The starting design is a 125-residue nanobody directed at UPF0215 protein DRN14_05290 from Candidatus Thermoplasmatota. All structures here are computed, as is every verdict on whether a mutation strengthens, weakens or preserves binding; nothing is measured.

Target sequence (possibly one domain of the protein): MAVKRHLRALGVDDAPFRRGQGECTLVGVLVRAPSYVEGFVLGRVSVDGEDATGEIARMANSRIGRVANVIMVNGVAVAGLNVVDLRGLSRLTGRPVISVSKNRPRRGLFLRALKKVPRWEERWRLIEDLETVEIDGLYVHPVGLGIEDLRKVIENFQFRGKYPEPLRIAHLLARALVMGESKG

Starting nanobody: QVQLQESGGGLVQAGGSLRLSCAASGHTFRNYAMGWFRQAPGKEREFVGAIRRSDGSTSYADSVKDRFTISRDNAKNTVYLEMNNLKPEDTAVYYCAAVLFGYPNLDIPERYNYWGQGTQVTVSS

A model of the two together, with the target as the first chain:
């Protein structure tokens, strides 16, 4: 009889920050499905910078992150317009990457915002051709997973709602680290 | 659910050979890797080797390199560990394991989602 082990995901979200220059904290939460927290790893990126992909890869390849089967990111950018190269992140980590948004992508509005920061064309190239899959009211960009496996992964990390637990927990922790408590 | 079952263990003289089998059954995700680990009494489970499903590439621990070979038979959903020139220090319970997604860090037991029950290999001097 095989000894079963549950899927593990590293969920990544950014903490609250003020506009302007500076750094933003990233939180990575290692979750054994559906919601058992096994550890945390922190990162730092520049607000509206171009270092999110590398920093998330470092977090995923850390002692805590390296055991994750999949990497989940809240949206296609963190810390404002610091765009995550989902395909590059998958190559750097050797794992599937899943970007999850609660809201339908507004490509035109995002592109307009991007044009206000340096190297906007390169940033746009990272996301312009991403596949979008709607699952349970979520808008998901998978890299390295087929649709059937994507649905199973999302489902494995749903607990009391449809939003994946690694991202829900990362969000709560990220707010608490900066604000002193999660949503009040 | 994935079920893994090892077989082929036993007692063998030093210098001898054994072939272990690991049969996988049940529902599986695509694009996983299979690994072999071993654990001697009083010691931690250690990596032996792994094979990736996507391209068939293999990797091995230094202590077994050039003596052990991992292969697969996709028709039978089976992975093999051929162990040659066995030494007393190869004595251990051998476990097969499966990774659901991704292929790096296959030497880390925590990467693996399913484990077999193990098969004993004893190498006498």
């Amino acid at each position: 009889m095989a000894v079963k082990r549950h899927l593990r995901a590293l969920g990544v979200d950014d903490a609250p920050f003020r506009r302007g220059q500076g750094e933003c904290t990233l939180v990575g939460v290692l979750v054994r499905a559906p919601s058992y927290v096994e550890g945390f790893v922190l990162g730092r990126v520049s607000v509206d910078g171009e270092d999110a992909t590398g920093e998330i890869a470092r977090m995923a390849n850390s002692r805590i992150g390296r055991v994750a089967n999949v990497i989940m990111v809240n949206g296609v950018a963190v810390a404002g317009l610091n765009v995550v190269d989902l395909r590059g992140l998958s190559r750097l980590t050797g794992r599937p990457v899943i970007s999850v948004s609660k809201n339908r992508p507004r490509r035109g509005l995002f592109l307009r915002a991007l044009k206000k920061v340096p190297r906007w064309e390169e940033r746009w190239r990272l996301i312009e051709d991403l596949e979008t899959v709607e699952i349970d009211g979520l808008y998901v960009h998978p890299v390295g997973l087929g649709i059937e496996d994507l649905r199973k992964v999302i489902e494995n990390f749903q607990f009391r709602g449809k939003y994946p637990e690694p991202l829900r927990i990362a969000h709560l922790l990220a707010r608490a680290l900066v604000m002193g408590e999660s949503k009040g | 659910q994935v079920q893994l079952q090892e077989s082929g263990g036993g007692l063998v003289q030093a210098g001898g050979s054994l072939r272990l089998s690991c049969a996988a059954s049940g529902h599986t995700f695509r694009n996983y890797a299979m690994g072999w680990f071993r654990q001697a009494p009083g010691k931690e489970r250690e990596f032996v080797g792994a094979i990736r499903r996507s391209d068939g590439s293999t990797s091995y621990a230094d202590s077994v390199k050039d003596r052990f070979t991992i292969s697969r038979d996709n028709a039978k959903n089976t992975v093999y560990l051929e162990m040659n020139n066995l030494k007393p220090e190869d004595t251990a319970v051998y476990y097969c394991a499966a990774v659901l997604f991704g292929y790096p860090n296959l030497d880390i037991p925590e990467r693996y989602n399913y484990w077999g029950q193990g098969t004993q290999v004893t190498v006498s001097s």

Residues are numbered sequentially along each chain, with no antibody numbering scheme. The binder's CDR1 loop lies against the target helix carrying Asp149 and Lys152. Its CDR3 loop makes most of the contacts, reaching the target's N-terminal stretch and the regions around Asn69 and Pro96. Each design is compared with the template, meaning the best design so far, which is initially this sequence.

## Design 1: position 29

Is the Phe29Val variant predicted to bind the target more strongly? No, it appears to bind far more weakly.

The binder's Phe29 rests against target Asp149 and Lys152, whereas the valine variant cannot be placed reliably on the target. A short, branched side chain probably cannot cover the helix as a ring does. The template is unchanged.

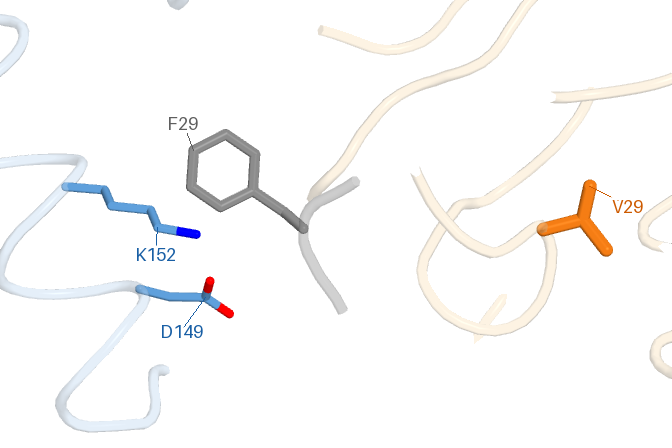
Phe29Val is laid onto the template's pose near target Asp149 and Lys152, with the old side chain gray, the new one orange and target residues blue. These views use one predicted model apiece and draw its polar contacts as dashes; a bond that most other predictions lack is treated as absent in the text.

## Design 2: positions 100 and 110

How would binding shift if the binder took on Leu100Tyr and Glu110Ile? It would likely weaken sharply.

In the template, Leu100 touches target Leu7, while Glu110 meets target Val67 and hydrogen-bonds through its backbone to target Arg8. The variant has no dependable binding arrangement. Added bulk or lost charge could be responsible, and neither mutation is kept.

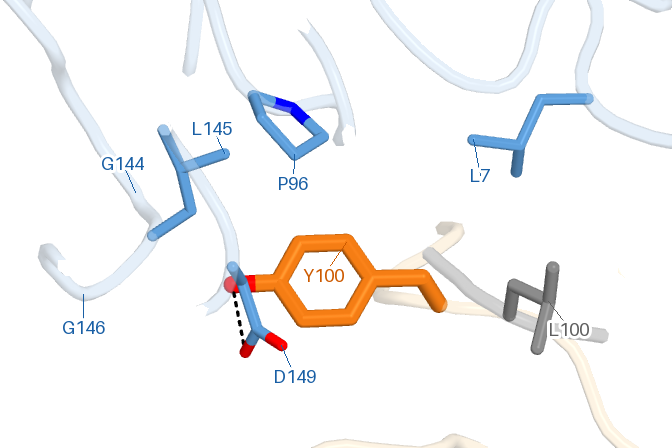
Leu100Tyr is shown with target Leu7, Pro96, Leu145 and Asp149.

## Design 3: positions 102 and 104

Does the variant with Gly102Gln and Pro104Leu hold on to the target more tightly? Seemingly not; its predicted grip loosens.

The binder's Gly102 skims target Gly94, Arg95 and Pro96, and Pro104 leans on Gly94 and Arg95. The variant's placement is uncertain. Glycine and proline both shape turns, so replacing them may distort CDR3. The template stays.

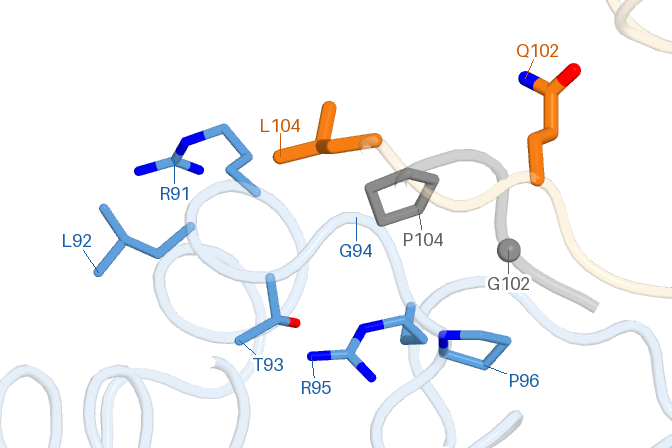
Gly102Gln and Pro104Leu are overlaid on the template's pose beside target Gly94, Arg95 and Pro96.

## Design 4: position 29

With Phe29Trp, does the binder still hold the target as well as before? Yes, and it is predicted to hold even better.

Tryptophan keeps the contacts with target Asp149 and Lys152 and extends to Leu7 and Val153, so its larger ring plausibly buries more nonpolar surface. The binder's Arg30 also gains a salt bridge to target Glu148 and a backbone hydrogen bond to Asp149, although Tyr103 loses its backbone bond to target Gly94. This design becomes the template.

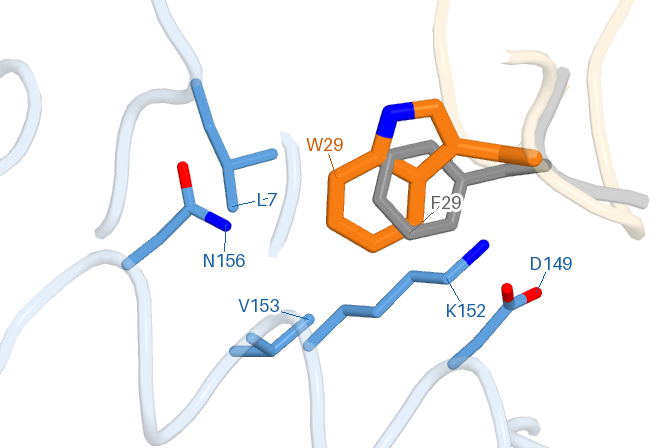
Phe29Trp appears among target Leu7, Asp149, Lys152 and Val153.

## Design 5: position 101

Suppose Phe101Met is introduced. What happens to binding? It is expected to decrease.

The binder's Phe101 nestles among target Asn69, Pro96, Leu145, Asp149 and Val153. Methionine retains these contacts except for Asp149. A slender, flexible chain probably fills this largely nonpolar site less well than a flat ring. Phe101 stays.

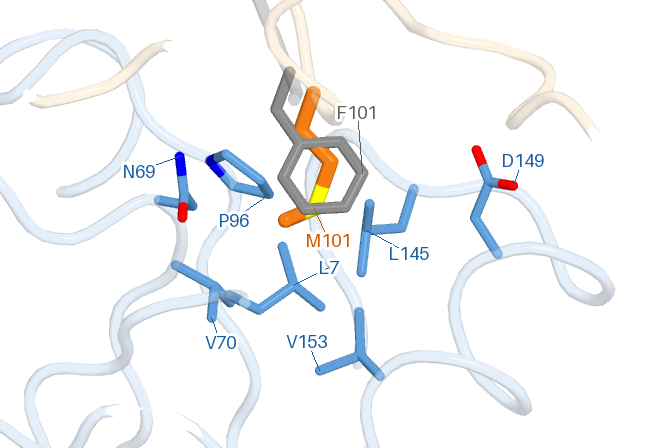
Phe101Met is shown with target Asn69, Pro96, Leu145, Asp149 and Val153.

## Design 6: positions 29, 103 and 104

Is binding preserved with Trp29Tyr, Tyr103Ala and Pro104His? No, it is predicted to be reduced.

Tyr29 reaches only target Lys152, and the binder's Arg30 loses its bonds to target Glu148 and Asp149. Ala103 merely grazes target Gly94, where tyrosine covers Gly94 through Pro96, while His104 meets Gly94 as proline does. Both loops give up contact, so no single mutation can be blamed. None is kept.

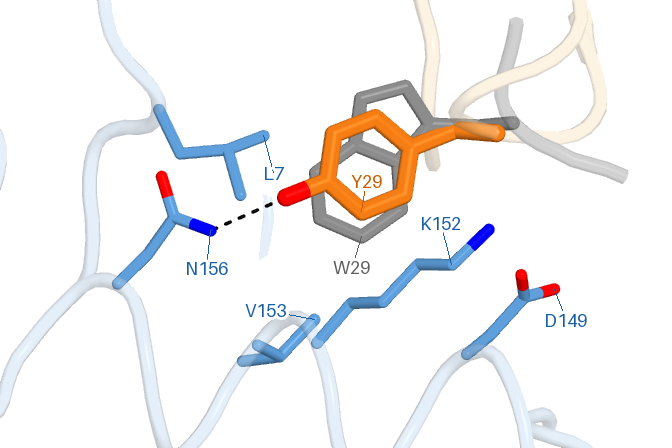
Trp29Tyr is drawn beside target Leu7, Asp149, Lys152 and Val153.

## Design 7: positions 29 and 52

Is the variant with Trp29Phe and Arg52Asn predicted to bind more strongly? No, it appears to bind much more weakly.

The restored Phe29 makes no lasting target contact, and the binder's Arg30 again loses its bonds. Position 52, in CDR2, has no stable contact with either side chain. Undoing the tryptophan likely accounts for some of the loss, but an indirect effect of Arg52Asn remains possible. The template stands.

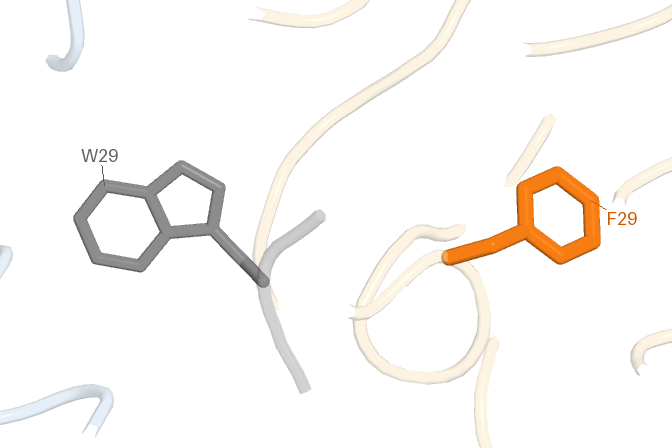
Trp29Phe is shown with the old binder laid onto the new pose and no target residue near enough to draw.

## Design 8: positions 105 and 113

How would binding shift with Asn105Ala and Asn113Ile? It would probably weaken.

The binder's Asn113 hydrogen-bonds to target Asn69 and the backbone of His6. Isoleucine cannot make these bonds, though it keeps a backbone bond to target Arg5 and touches Arg5 and Leu7. Ala105 gives up only a faint contact with target Thr93. Position 113 is the likelier cause, although this design does not isolate it. Both mutations are dropped.

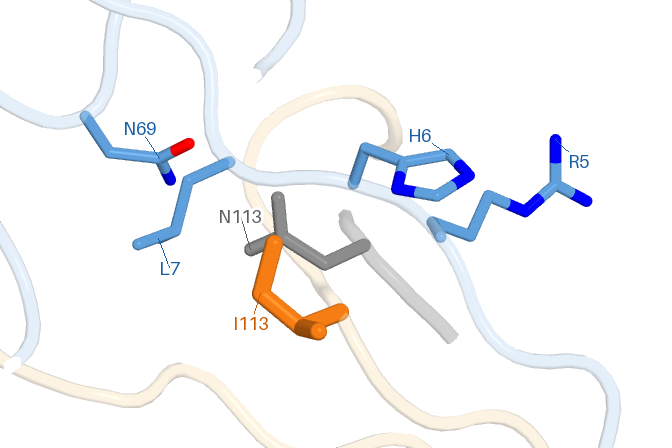
Asn113Ile is shown with target Arg5, His6, Leu7 and Asn69.

## Design 9: position 113

Does the Asn113Gly variant hold on to the target more tightly? Seemingly not; its modelled grip loosens greatly.

Glycine removes the amide that links target His6 and Asn69, and no convincing complex emerges. Unlike isoleucine, it offers no substitute packing, and it may also make the loop floppier. Asn113 stays.

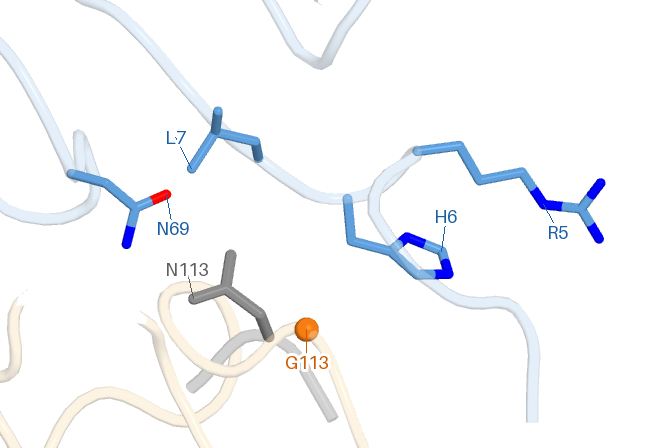
Asn113Gly is drawn near target Arg5, His6, Leu7 and Asn69.

## Design 10: positions 28, 104 and 114

With Thr28Arg, Pro104Gly and Tyr114Trp, does the binder hold the target as well as before? Yes, and better still, by prediction.

Arg28 turns a glancing contact with target Lys152 into a hydrogen bond from its own backbone. Gly104 pairs backbone to backbone with target Gly94, perhaps helped by having the backbone NH that proline lacks. Trp114 settles against target His6, whereas tyrosine only brushes Val3 and Arg5. The credit cannot be divided, and all three enter the template.

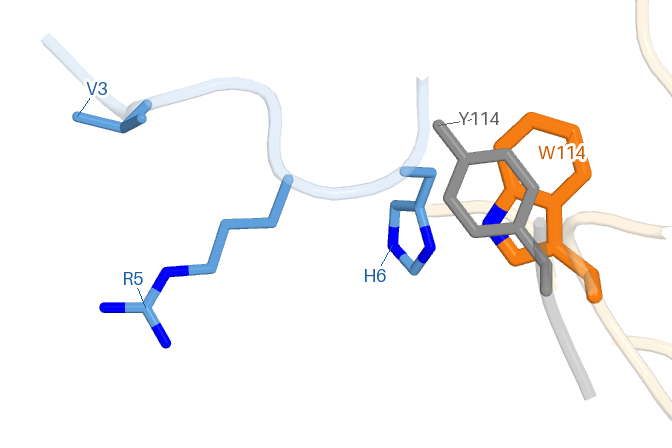
Tyr114Trp appears beside target Val3, Arg5 and His6.

## Design 11: position 111

What happens to binding if Arg111Asn is introduced? It is predicted to fall steeply.

The binder's Arg111 stretches along target Arg66, Val67 and Arg95, and its backbone bonds to Asn69. Asparagine removes a positive charge close to Arg95, yet the variant finds no reliable position. Arginine's long side chain probably contributes more through packing than it costs in repulsion. It is retained.

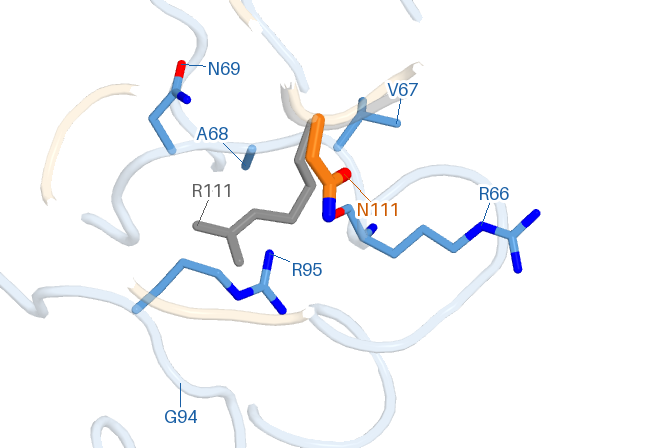
Arg111Asn is shown with target Arg66, Val67, Asn69 and Arg95.

## Design 12: position 29

Is binding preserved in the Trp29Arg variant? No, the prediction is a large reduction.

Arginine forms a salt bridge with target Asp149 but sits near the like charge of Lys152, and the ring's packing against these residues and Val153 disappears. The binder's Arg28, Arg30 and Asn31 also lose hydrogen bonds. The ion pair seems a poor exchange for a broad ring that may steady all of CDR1. Trp29 stays.

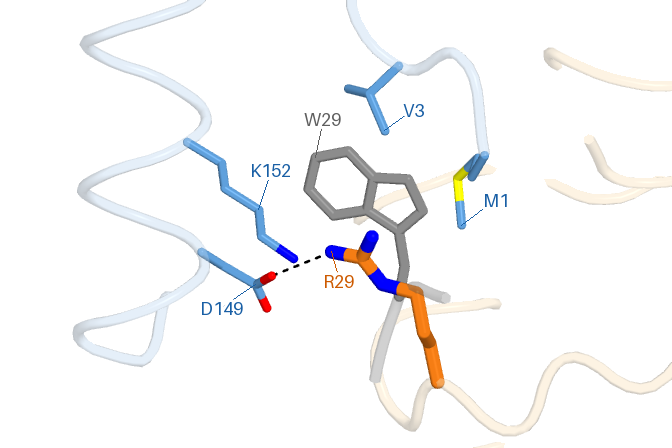
Trp29Arg is shown near target Asp149 and Lys152, with the old binder laid onto the new pose.

## Design 13: positions 103, 111 and 113

Is the variant with Tyr103Asn, Arg111Asn and Asn113Asp predicted to bind more strongly? No, it appears far weaker.

The template's Tyr103 covers target Gly94 through Pro96 and hydrogen-bonds to Ser90, while Arg111 and Asn113 both bond to target Asn69. The variant's position on the target is unresolved. Arg111Asn causes a large predicted loss alone, so little can be learned about the other two mutations. None is carried forward.

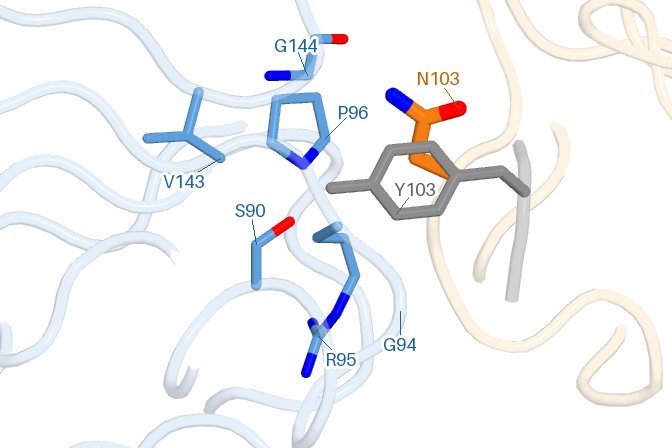
Tyr103Asn is overlaid on the template's pose near target Ser90, Gly94, Arg95 and Pro96.

## Design 14: position 101

How would binding shift if the binder took on Phe101Leu? It would likely weaken.

Leucine still touches target Leu7, Asp149 and Val153 but no longer reaches Asn69, Pro96 or Leu145. The binder's Arg30 and Asn31 lose hydrogen bonds too. Together with methionine, this suggests that the site needs the ring's size and shape as well as its nonpolar character. The template is unchanged.

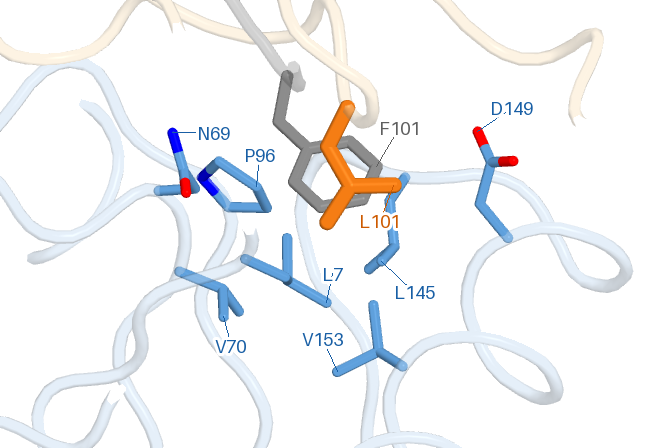
Phe101Leu sits among target Leu7, Asn69, Pro96, Leu145, Asp149 and Val153.

## Design 15: positions 30, 101 and 104

Does the variant with Arg30Lys, Phe101Ser and Gly104Asn hold on more tightly? Seemingly not; its computed grip is much looser.

Lys30 preserves arginine's contacts, including the salt bridge to target Glu148. Ser101 leaves the ring's site nearly empty, Asn104 loses the backbone bond to target Gly94, and the binder shifts. Given the other results at position 101, serine is the main suspect, though it is not tested alone. All three mutations are discarded.

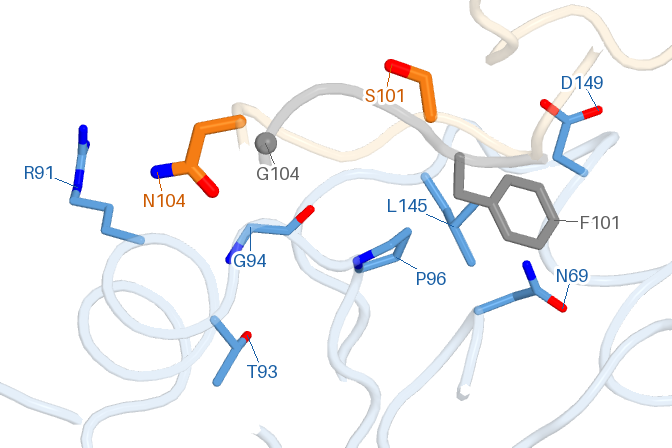
Phe101Ser and Gly104Asn are shown with target Asn69, Gly94, Pro96, Leu145 and Asp149.

## Design 16: positions 30, 110 and 111

With Arg30His, Glu110Lys and Arg111Tyr, does the binder hold the target as well as before? No, it is predicted to hold far less well.

His30 replaces the salt bridge to target Glu148 with a hydrogen bond. Lys110 still touches target Val67 and gains contact with Arg8, but brings like charges together. Tyr111 keeps most of arginine's contacts while losing target Arg66. Charge repulsion and reduced packing may both contribute. The template stays.

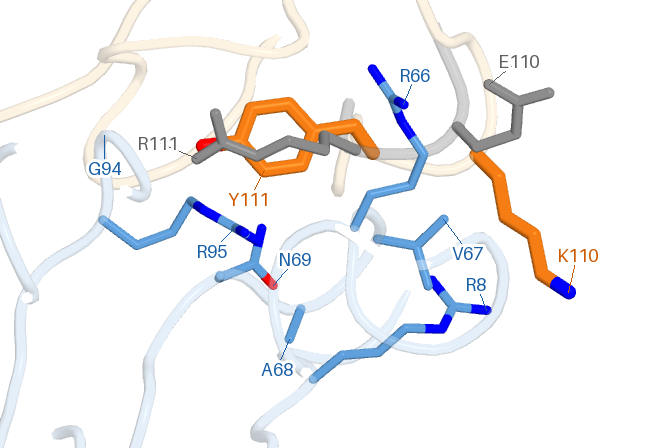
Glu110Lys and Arg111Tyr appear with target Arg8, Arg66, Val67 and Arg95.

## Design 17: positions 103 and 109

Suppose Tyr103Leu and Pro109Glu are introduced. What happens to binding? It is expected to increase.

Leu103 stays against target Arg95 and Pro96 but gives up tyrosine's hydrogen bonds and its contact with Gly94. Position 109 has no lasting target contact before or after. Elsewhere, the binder's Trp29 regains target Leu7 and Arg111 bonds to the backbone of target Arg66, while some other contacts vanish. The contacts do not clearly explain the gain, though added negative charge might suit this arginine-rich surface. Both mutations join the template.

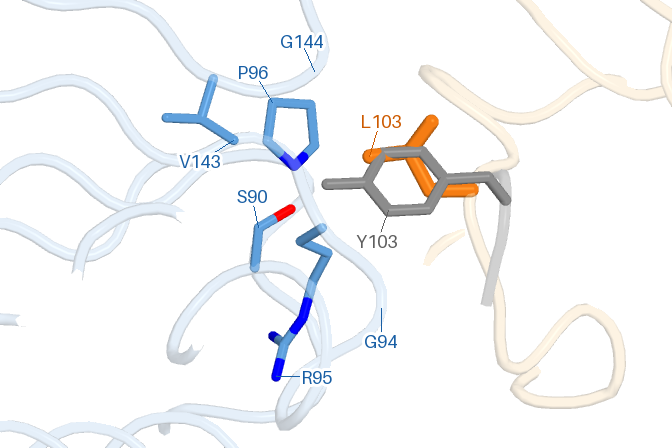
Tyr103Leu is shown with target Ser90, Gly94, Arg95 and Pro96.

## Design 18: position 30

Is binding preserved in the Arg30Asn variant? Yes, it is predicted to be essentially preserved.

Asparagine trades the salt bridge to target Glu148 for a hydrogen bond and keeps the backbone bond to target Asp149. The positive charge therefore seems dispensable here. With no clear gain, the template keeps Arg30.

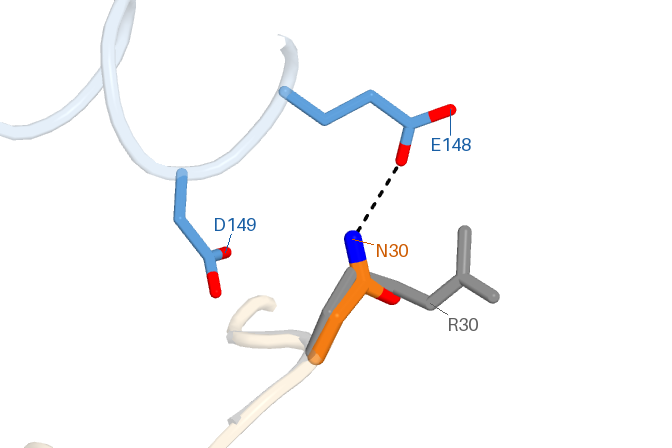
Arg30Asn is drawn beside target Glu148 and Asp149.

## The resulting nanobody

Design 17 is the best overall, with a confidently modelled interface and far stronger predicted binding than the start. It carries Thr28Arg, Phe29Trp, Tyr103Leu, Pro104Gly, Pro109Glu and Tyr114Trp.

Final sequence: QVQLQESGGGLVQAGGSLRLSCAASGHRWRNYAMGWFRQAPGKEREFVGAIRRSDGSTSYADSVKDRFTISRDNAKNTVYLEMNNLKPEDTAVYYCAAVLFGLGNLDIEERYNWWGQGTQVTVSS

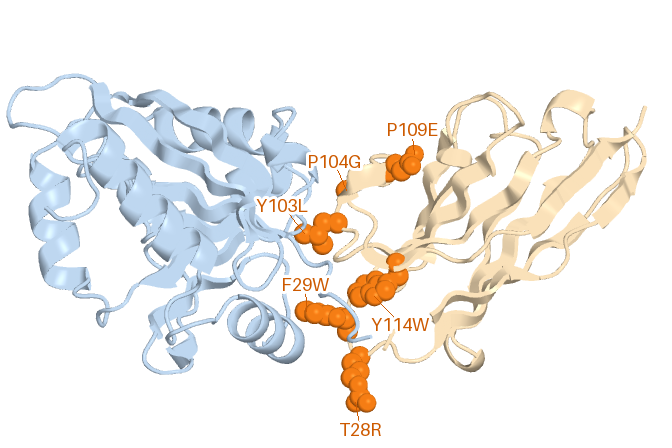
The final complex is shown with the target pale blue, the binder pale orange and the side chains that differ from the start as orange spheres.

## What this target wants

The predictions favor large aromatic side chains at two binder positions: tryptophan at 29, across target Leu7, Asp149, Lys152 and Val153, and phenylalanine at 101, among target Pro96, Leu145, Asp149 and Val153. They also favor the long arginine at 111, lying along target Arg66, Val67 and Arg95, and asparagine at 113, hydrogen-bonded to target His6 and Asn69.

Support is less direct for leucine at 103, glycine at 104, Arg28, Glu109 and Trp114, which all arrive in combinations. Glu110, which ends up in a salt bridge with target Arg66, also looks worth keeping. Position 30 accepts either arginine or asparagine facing target Glu148.

The predictions argue against smaller or charged side chains at 29, replacing the ring at 101, shortening 111 and removing the amide at 113. More tentatively, they discourage bulky residues at 104 and a positive charge at 110, beside the target's arginines.